# Nanobody variants against a bacterial antibiotic biosynthesis monooxygenase

Target, antibiotic biosynthesis monooxygenase: MFARVLCGKVKPGMWDDYERYYNEKVVPPTQKMKGFQERRLLRSLDNPDEGISISVWKTREDLENYVRSIERQGIVLEGEKLFAGEYSVRDFEIKISTVHIGLF

Starting nanobody, numbered sequentially: QVQLVESGGGLVQAGGSLRLSCAVSGRGFSILDFGWFRQAPGKEREFVAGIAGKSGRTYVADSAKGRFTISRDNAKNSVYLQMDSLKPEDTALYYCAANYNLTPGQILRDKLYDYWGQGTQVTVSS

Predicted structure:
């Protein structure tokens, strides 16, 4: 499985707007895409304006098809307004993945 | 939604210089990643140089290092390829291409670019 990791700072005071945008505009178009597995939005505990967006894809080809998708282009253009500056995008192969086997 | 038009190609003697321009229309110029690719007759298309959208970081193929420089002008919505010390081996059709949020490794890969110009011919004579 393969992950795309976006890391950046949200404009001061705009985290709630970013979270709303993410939930309304980022999540829905990716949920039905081929190979989509999961998505997480993380807020830094050390710097509360910093965030990480993680999307997980079954294959490298599925991730690359997302890179080329018209849906992602709309997401990028709308999201840009909420960042305080430069952000990074990096892709990774997931080598180890596990889940917690929870007891009640 | 993004359109790219190359210009500045032509015939030049070996050792000469050319500046290619890529005029960009549509939304999001300042956050687009750009690549210059070239294709000689009978060869596969190859990466020449790229520039990342927000960071402005540049990437140059080994065959062009020290000779070619990629730049952009946000005020003119244009990307440039300055080509110096041209060699006959640089003869090719040169394409400008664009997409959003490519990783450093993806900037090299023509298959990940959604927007392409028509190309401009560069011919280097001995």

All structures and binding changes here are computed predictions, with no measurement to confirm them.

## Arg57Lys and Asn101Ala

Together, Arg57Lys in the nanobody's CDR2 and Asn101Ala in CDR3 are predicted to be harmless. Neither residue at 57 steadily touches the target. Ala101 keeps the backbone hydrogen bond to target Arg4 but loses asparagine's bond to Tyr87 and its packing on Val76, Tyr87 and Val89. The starting design remains the current lead.

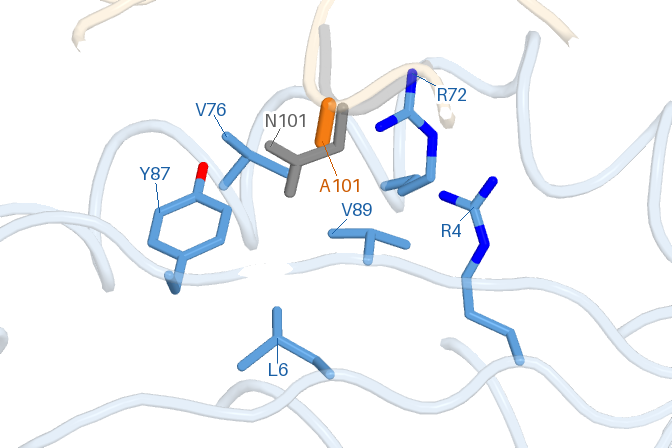
Asn101Ala near target Arg4 and Tyr87, with the old side chain gray, the new one orange and target residues blue. Throughout, dashed lines are the polar contacts of just the one model drawn; the text goes by what most predictions agree on, which may be fewer bonds.

## Lys54Tyr, Asp114Pro and Tyr115Gln

Predicted affinity is much higher with these swaps. In CDR2, Tyr54 gives up lysine's salt bridge to target Glu80 and lies along the Gly85–Tyr87 loop, which may suit a broad ring. In CDR3, Pro114 still packs on target Arg68 and Gln115 still hydrogen-bonds to Gln73. Asp114's bond to Gln73 disappears, while binder Asn99 gains one. No single swap can be credited, and all three enter the current lead.

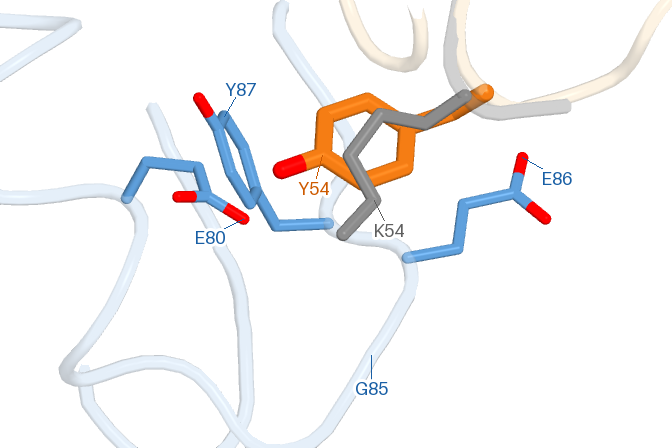
Lys54Tyr beside target Glu80, Gly85, Glu86 and Tyr87.

## Asn99Tyr, Tyr100Val and Leu102Val

This CDR3 variant is predicted to destabilize the complex severely, and no reliable pose emerges. In the lead, Asn99 hydrogen-bonds to target Arg72, Gln73 and the Val67 backbone, Tyr100 packs on Gln73, Val76 and Leu77, and Leu102 only grazes Val67. Any of the swaps could be responsible.

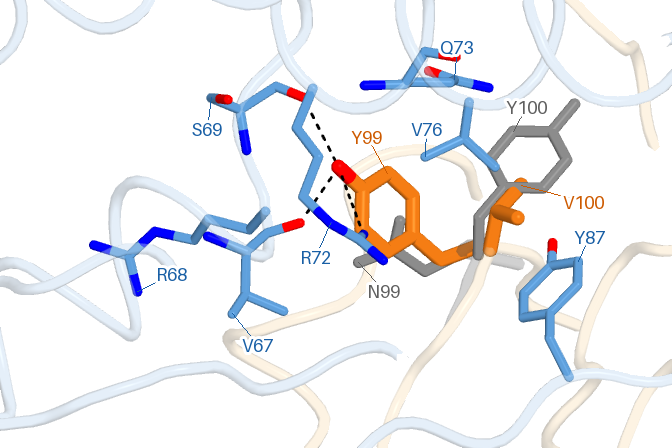
Asn99Tyr and Tyr100Val near target Val67, Arg72, Gln73 and Val76.

## Asn99Glu and Leu102Met

The pair is predicted to diminish binding sharply, again leaving the pose uncertain. Glutamate lacks the hydrogen bond donor of Asn99, while methionine trades a branched side chain for a flexible one. Their effects cannot be separated.

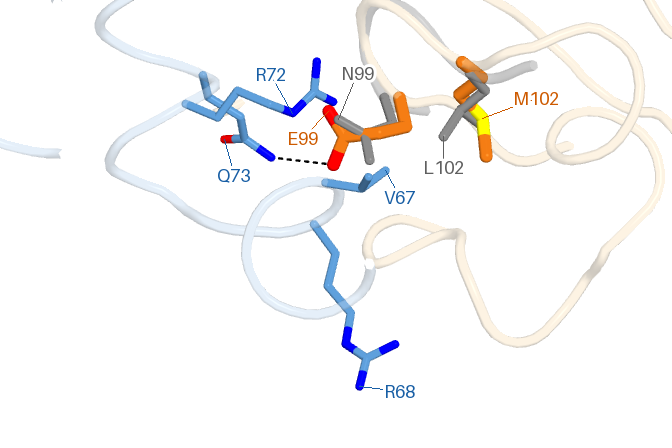
Asn99Glu and Leu102Met near target Val67, Arg72 and Gln73.

## Gly28Met and Asn99Trp

Predicted affinity is essentially unchanged. Met28 in CDR1 packs on target Leu77 and Glu80, where glycine hardly reached the surface. Trp99 keeps the bond to the Val67 backbone, but replaces those to Arg72 and Gln73 with packing on Arg68 and Gln73. New packing may offset the lost bonds, and the lead stays as it is.

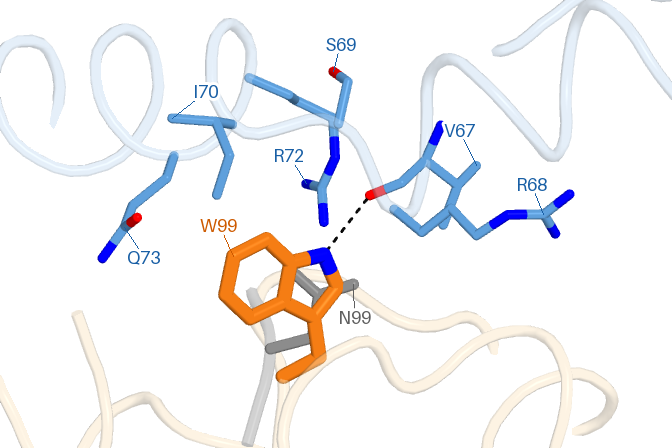
Asn99Trp against the target's Val67–Gln73 stretch.

## Tyr100Asn

This single CDR3 swap is predicted to boost binding. Asn100 loses tyrosine's contact with target Leu77 but retains the packing on Gln73 and Val76 and the backbone bond to Arg72. It adds hydrogen bonds to Arg72 and the Gln73 backbone, suggesting that a short amide fits this helix better than a ring. Binder Ile31 also gains contact with target Leu77, and Pro114 with Ile70. The variant becomes the current lead.

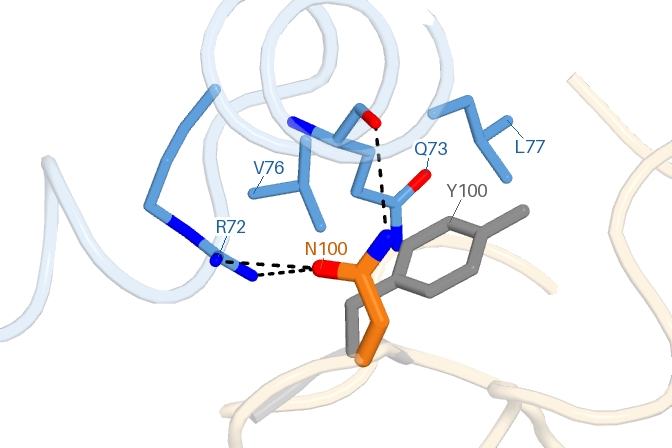
Tyr100Asn beside target Arg72, Gln73, Val76 and Leu77.

## Lys111Gly and Pro114Trp

These CDR3 swaps are predicted to be very harmful. Gly111 preserves the backbone bond to target Arg68. Trp114 leaves Ile70 and spreads over Arg68, Arg72, Gln73 and Val76, while binder Asn99 and Asn100 lose their bonds to Gln73. The large ring may crowd those asparagines, though glycine could also loosen the loop.

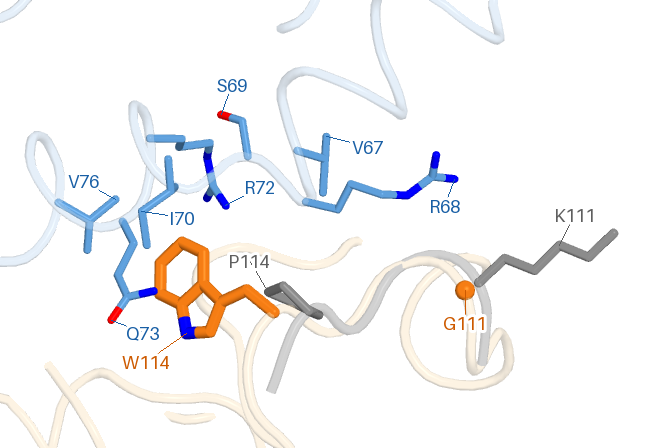
Pro114Trp and Lys111Gly near target Arg68, Ile70, Arg72 and Gln73.

## Ser55Arg and Asn101Ala

The combination is predicted to stabilize the complex. Ser55 in CDR2 only brushed target Glu86, and Arg55 has no lasting contact. Ala101 keeps the Arg4 backbone bond and packs on Tyr87, shedding asparagine's other contacts, while binder Gln115 picks up target Ile70. These contacts do not explain the gain, and Asn101Ala was part of a neutral pair earlier. Both swaps join the current lead.

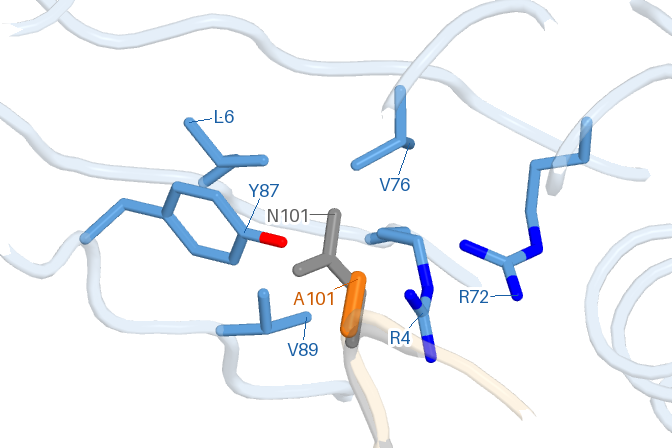
Asn101Ala among target Arg4, Val76, Tyr87 and Val89.

## Asn100Gln and Arg109Thr

Predicted affinity is far lower for this variant. Gln100, one carbon longer, loses the side-chain hydrogen bond to target Arg72. Thr109 in CDR3 no longer engages the target, giving up arginine's salt bridge to Glu64 along with its unfavorable proximity to Arg60. Either lost polar contact could contribute.

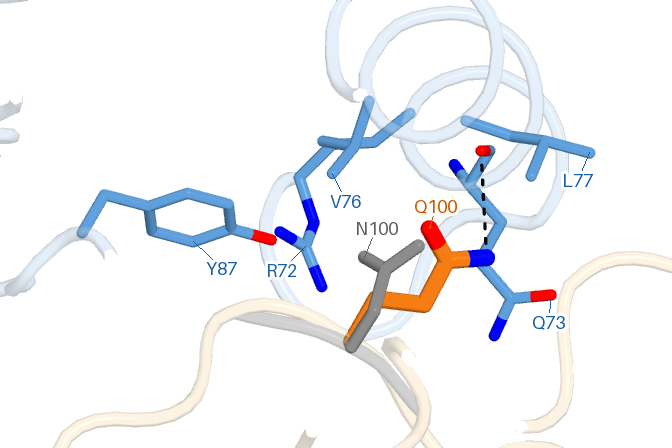
Asn100Gln beside target Arg72, Gln73 and Val76.

## Gly53Asn and Ala101Val

These swaps are predicted to diminish binding. Position 53 in CDR2 stays marginal, skimming target Tyr87 instead of Glu86. Val101 keeps the Arg4 bond and extends its packing to target Leu6, Val76 and Val89, so lost contacts are not the explanation. Replacing glycine or adding a β-branched residue might strain a loop.

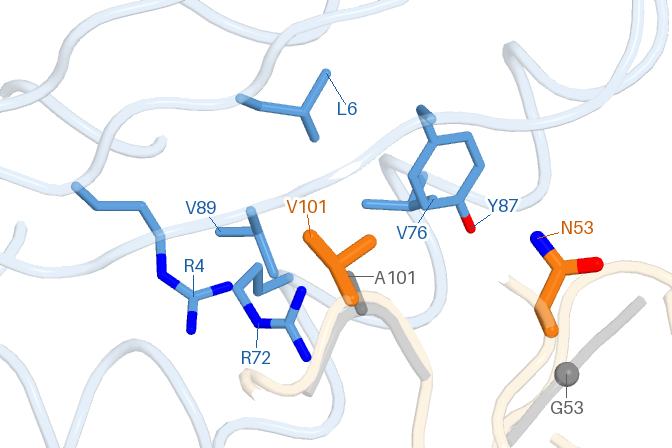
Ala101Val and Gly53Asn with target Leu6, Val76, Tyr87 and Val89.

## Ile31Leu, Tyr54His and Gln106Glu

The trio is predicted to be harmful. Leu31 in CDR1 keeps target Glu80 but loses Leu77, and the smaller ring of His54 covers only Glu86. Where Gln106 in CDR3 hydrogen-bonded to both target Arg4 and Asp91, glutamate forms a salt bridge with Arg4 but puts a negative charge beside Asp91. A neutral amide plausibly suits these opposite charges better, although no swap is isolated.

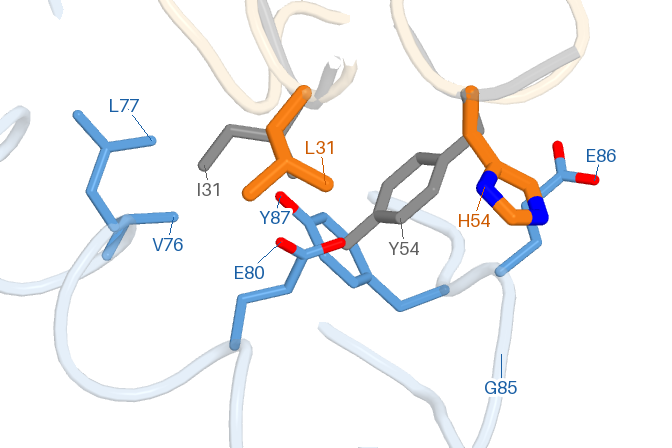
Ile31Leu and Tyr54His near target Leu77, Glu80 and Gly85–Tyr87.

## Tyr54Val and Asn99Leu

This variant is predicted to destabilize the complex greatly and yields no trustworthy pose. Valine has less surface than tyrosine to lay on the target's Gly85–Tyr87 loop, and leucine's side chain cannot form the hydrogen bonds of Asn99. Both could matter.

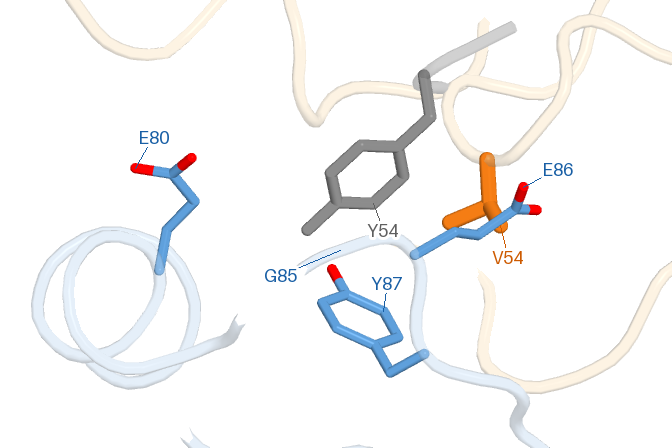
Tyr54Val, laid onto the earlier design's pose, beside target Glu80 and Gly85–Tyr87.

## Asn100Phe and Ala101Gly

With this pair, predicted affinity is lower. Phe100 packs on target Leu6, Val76 and Tyr87, but of asparagine's hydrogen bonds only the backbone one to Arg72 survives. Gly101 loses contact with Tyr87, and binder Asn99 loses its bond to Gln73. Hydrophobic packing seems a poor exchange for this polar network, though glycine may share the cost.

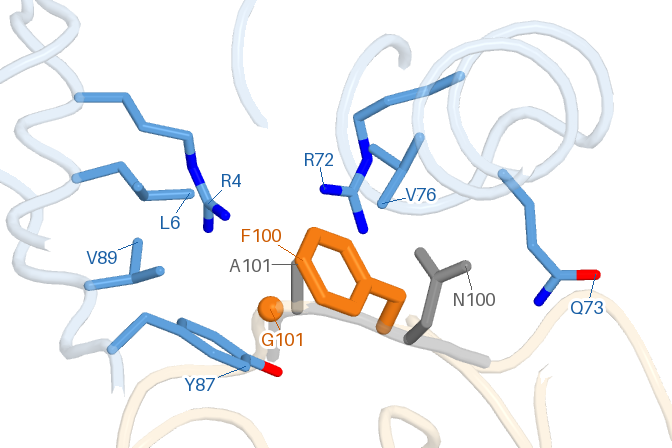
Asn100Phe and Ala101Gly near target Leu6, Arg72, Val76 and Tyr87.

## Gly28Leu, Thr103Ser and Arg109Pro

These swaps are predicted to be highly harmful, with no dependable binding pose. Thr103 in CDR3 rests on the target's Val89–Asp91 strand, and serine lacks its methyl group. Proline removes the charge that paired with target Glu64 and may distort the loop, while leucine adds bulk near Leu77. The cause is unresolved.

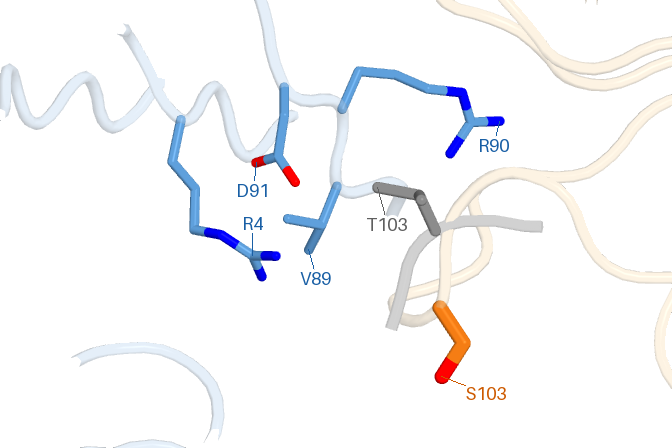
Thr103Ser beside target Arg4, Val89, Arg90 and Asp91.

## Arg27Tyr, Ala101Phe and Lys111Tyr

The three aromatic swaps are predicted to be harmless overall. Tyr27 in CDR1 packs on target Leu77 as arginine did. Phe101 adds packing on target Leu6, Val76 and Phe83, showing room for a large side chain. Tyr111 hydrogen-bonds to target Glu64, while binder Arg109 loses its salt bridge there and Asn99 its bond to Gln73. Gains and losses may cancel, and the lead is retained.

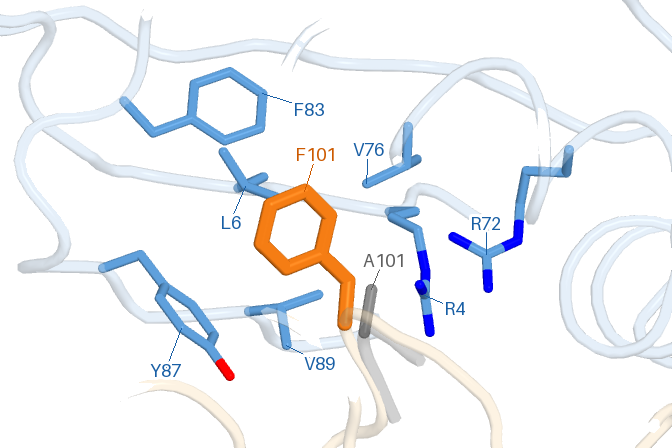
Ala101Phe among target Leu6, Val76, Phe83 and Tyr87.

## Leu102Ile and Thr103Asp

This pair is predicted to diminish binding drastically, and the model cannot place the nanobody with confidence. Aspartate would bring a negative charge close to target Asp91, where threonine packed. Isoleucine moves the branch at 102 next to the backbone, which might disturb CDR3.

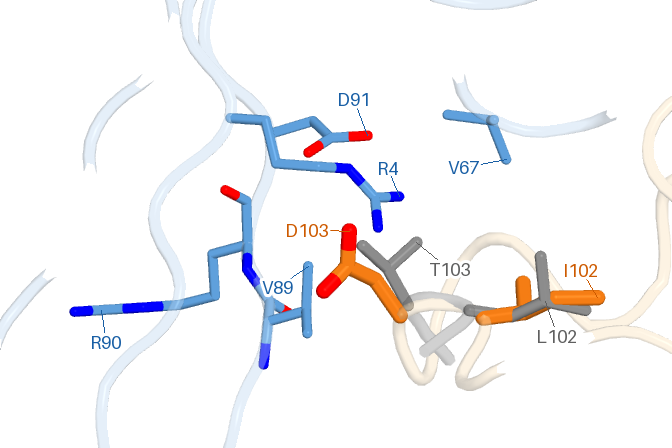
Thr103Asp and Leu102Ile, laid onto the earlier design's pose, near target Val67 and Val89–Asp91.

## Ile31Leu and Asn100Tyr

Predicted affinity is much lower here. Leu31 again loses target Leu77. Tyr100 reaches that residue but forfeits asparagine's extra bonds to Arg72 and Gln73, and binder Pro114 and Gln115 both lose target Ile70. This agrees with the earlier preference for asparagine, though Leu31 may add to the loss.

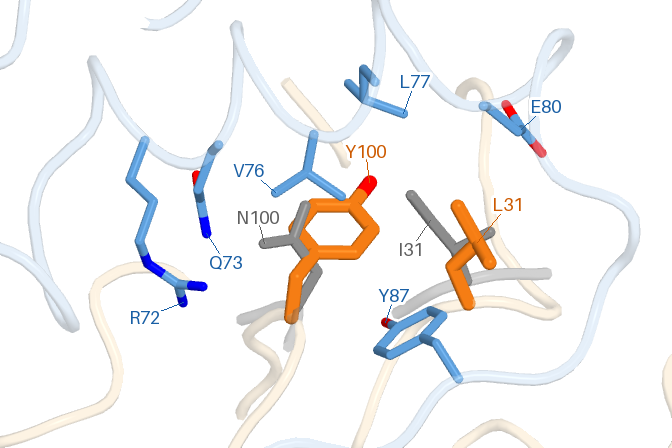
Asn100Tyr and Ile31Leu near target Arg72, Gln73, Leu77 and Glu80.

## Leu102Gly

On its own, this swap is predicted to destabilize the complex profoundly, leaving no credible pose. Leu102 makes only glancing contact with target Val67, so it more likely matters by supporting the shape of CDR3. That would fit the lost poses in the variants carrying valine, methionine or isoleucine here.

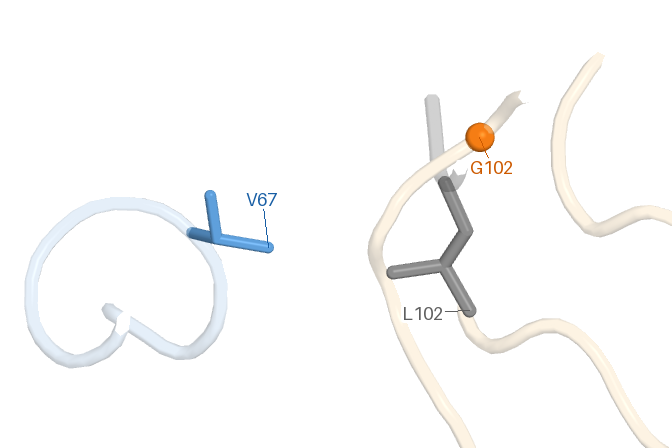
Leu102Gly beside target Val67.

## The final design

The best design carries Lys54Tyr, Ser55Arg, Tyr100Asn, Asn101Ala, Asp114Pro and Tyr115Gln. Its predicted affinity is much higher than that of the starting nanobody, and its interface is modelled with confidence.

Final sequence: QVQLVESGGGLVQAGGSLRLSCAVSGRGFSILDFGWFRQAPGKEREFVAGIAGYRGRTYVADSAKGRFTISRDNAKNSVYLQMDSLKPEDTALYYCAANNALTPGQILRDKLYPQWGQGTQVTVSS

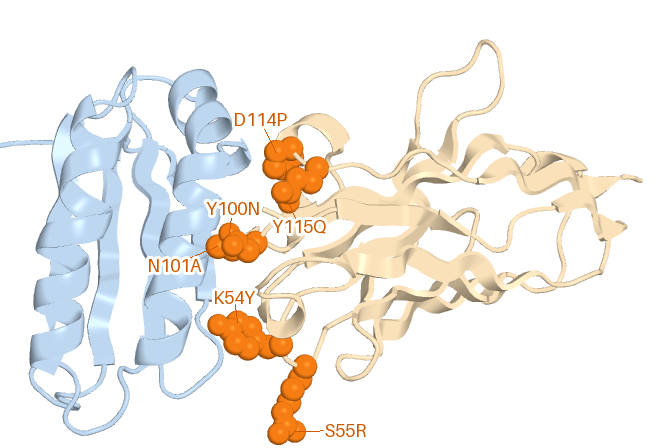
The final complex, with the target pale blue, the binder pale orange and changed side chains as orange spheres.

## What the target wants from a binder

The predictions favor short amides at binder positions 99 and 100, hydrogen-bonding around target Arg72 and Gln73. Asn100 has the most direct support, whereas tryptophan at 99 is tolerated in one pairing. They also favor keeping Leu102, despite its minimal contact. Position 101 holds target Arg4 through its backbone, and alanine is enough there.

Evidence for the rest comes from combined swaps. It favors Tyr54 on the target's Gly85–Tyr87 loop, Ile31 on Leu77 and Glu80, Thr103 on the Val89–Asp91 strand, and neutral Gln106 between Arg4 and Asp91. Compact Pro114 and polar Gln115 suit the target's Arg68–Gln73 region. Arg109 pairs with target Glu64, though that bridge appears replaceable.

The predictions argue against replacing Leu102, placing rings at 100 or tryptophan at 114, and putting acidic side chains near target Asp91. Extra packing does not reliably raise predicted affinity, especially when it costs hydrogen bonds to Arg72 and Gln73.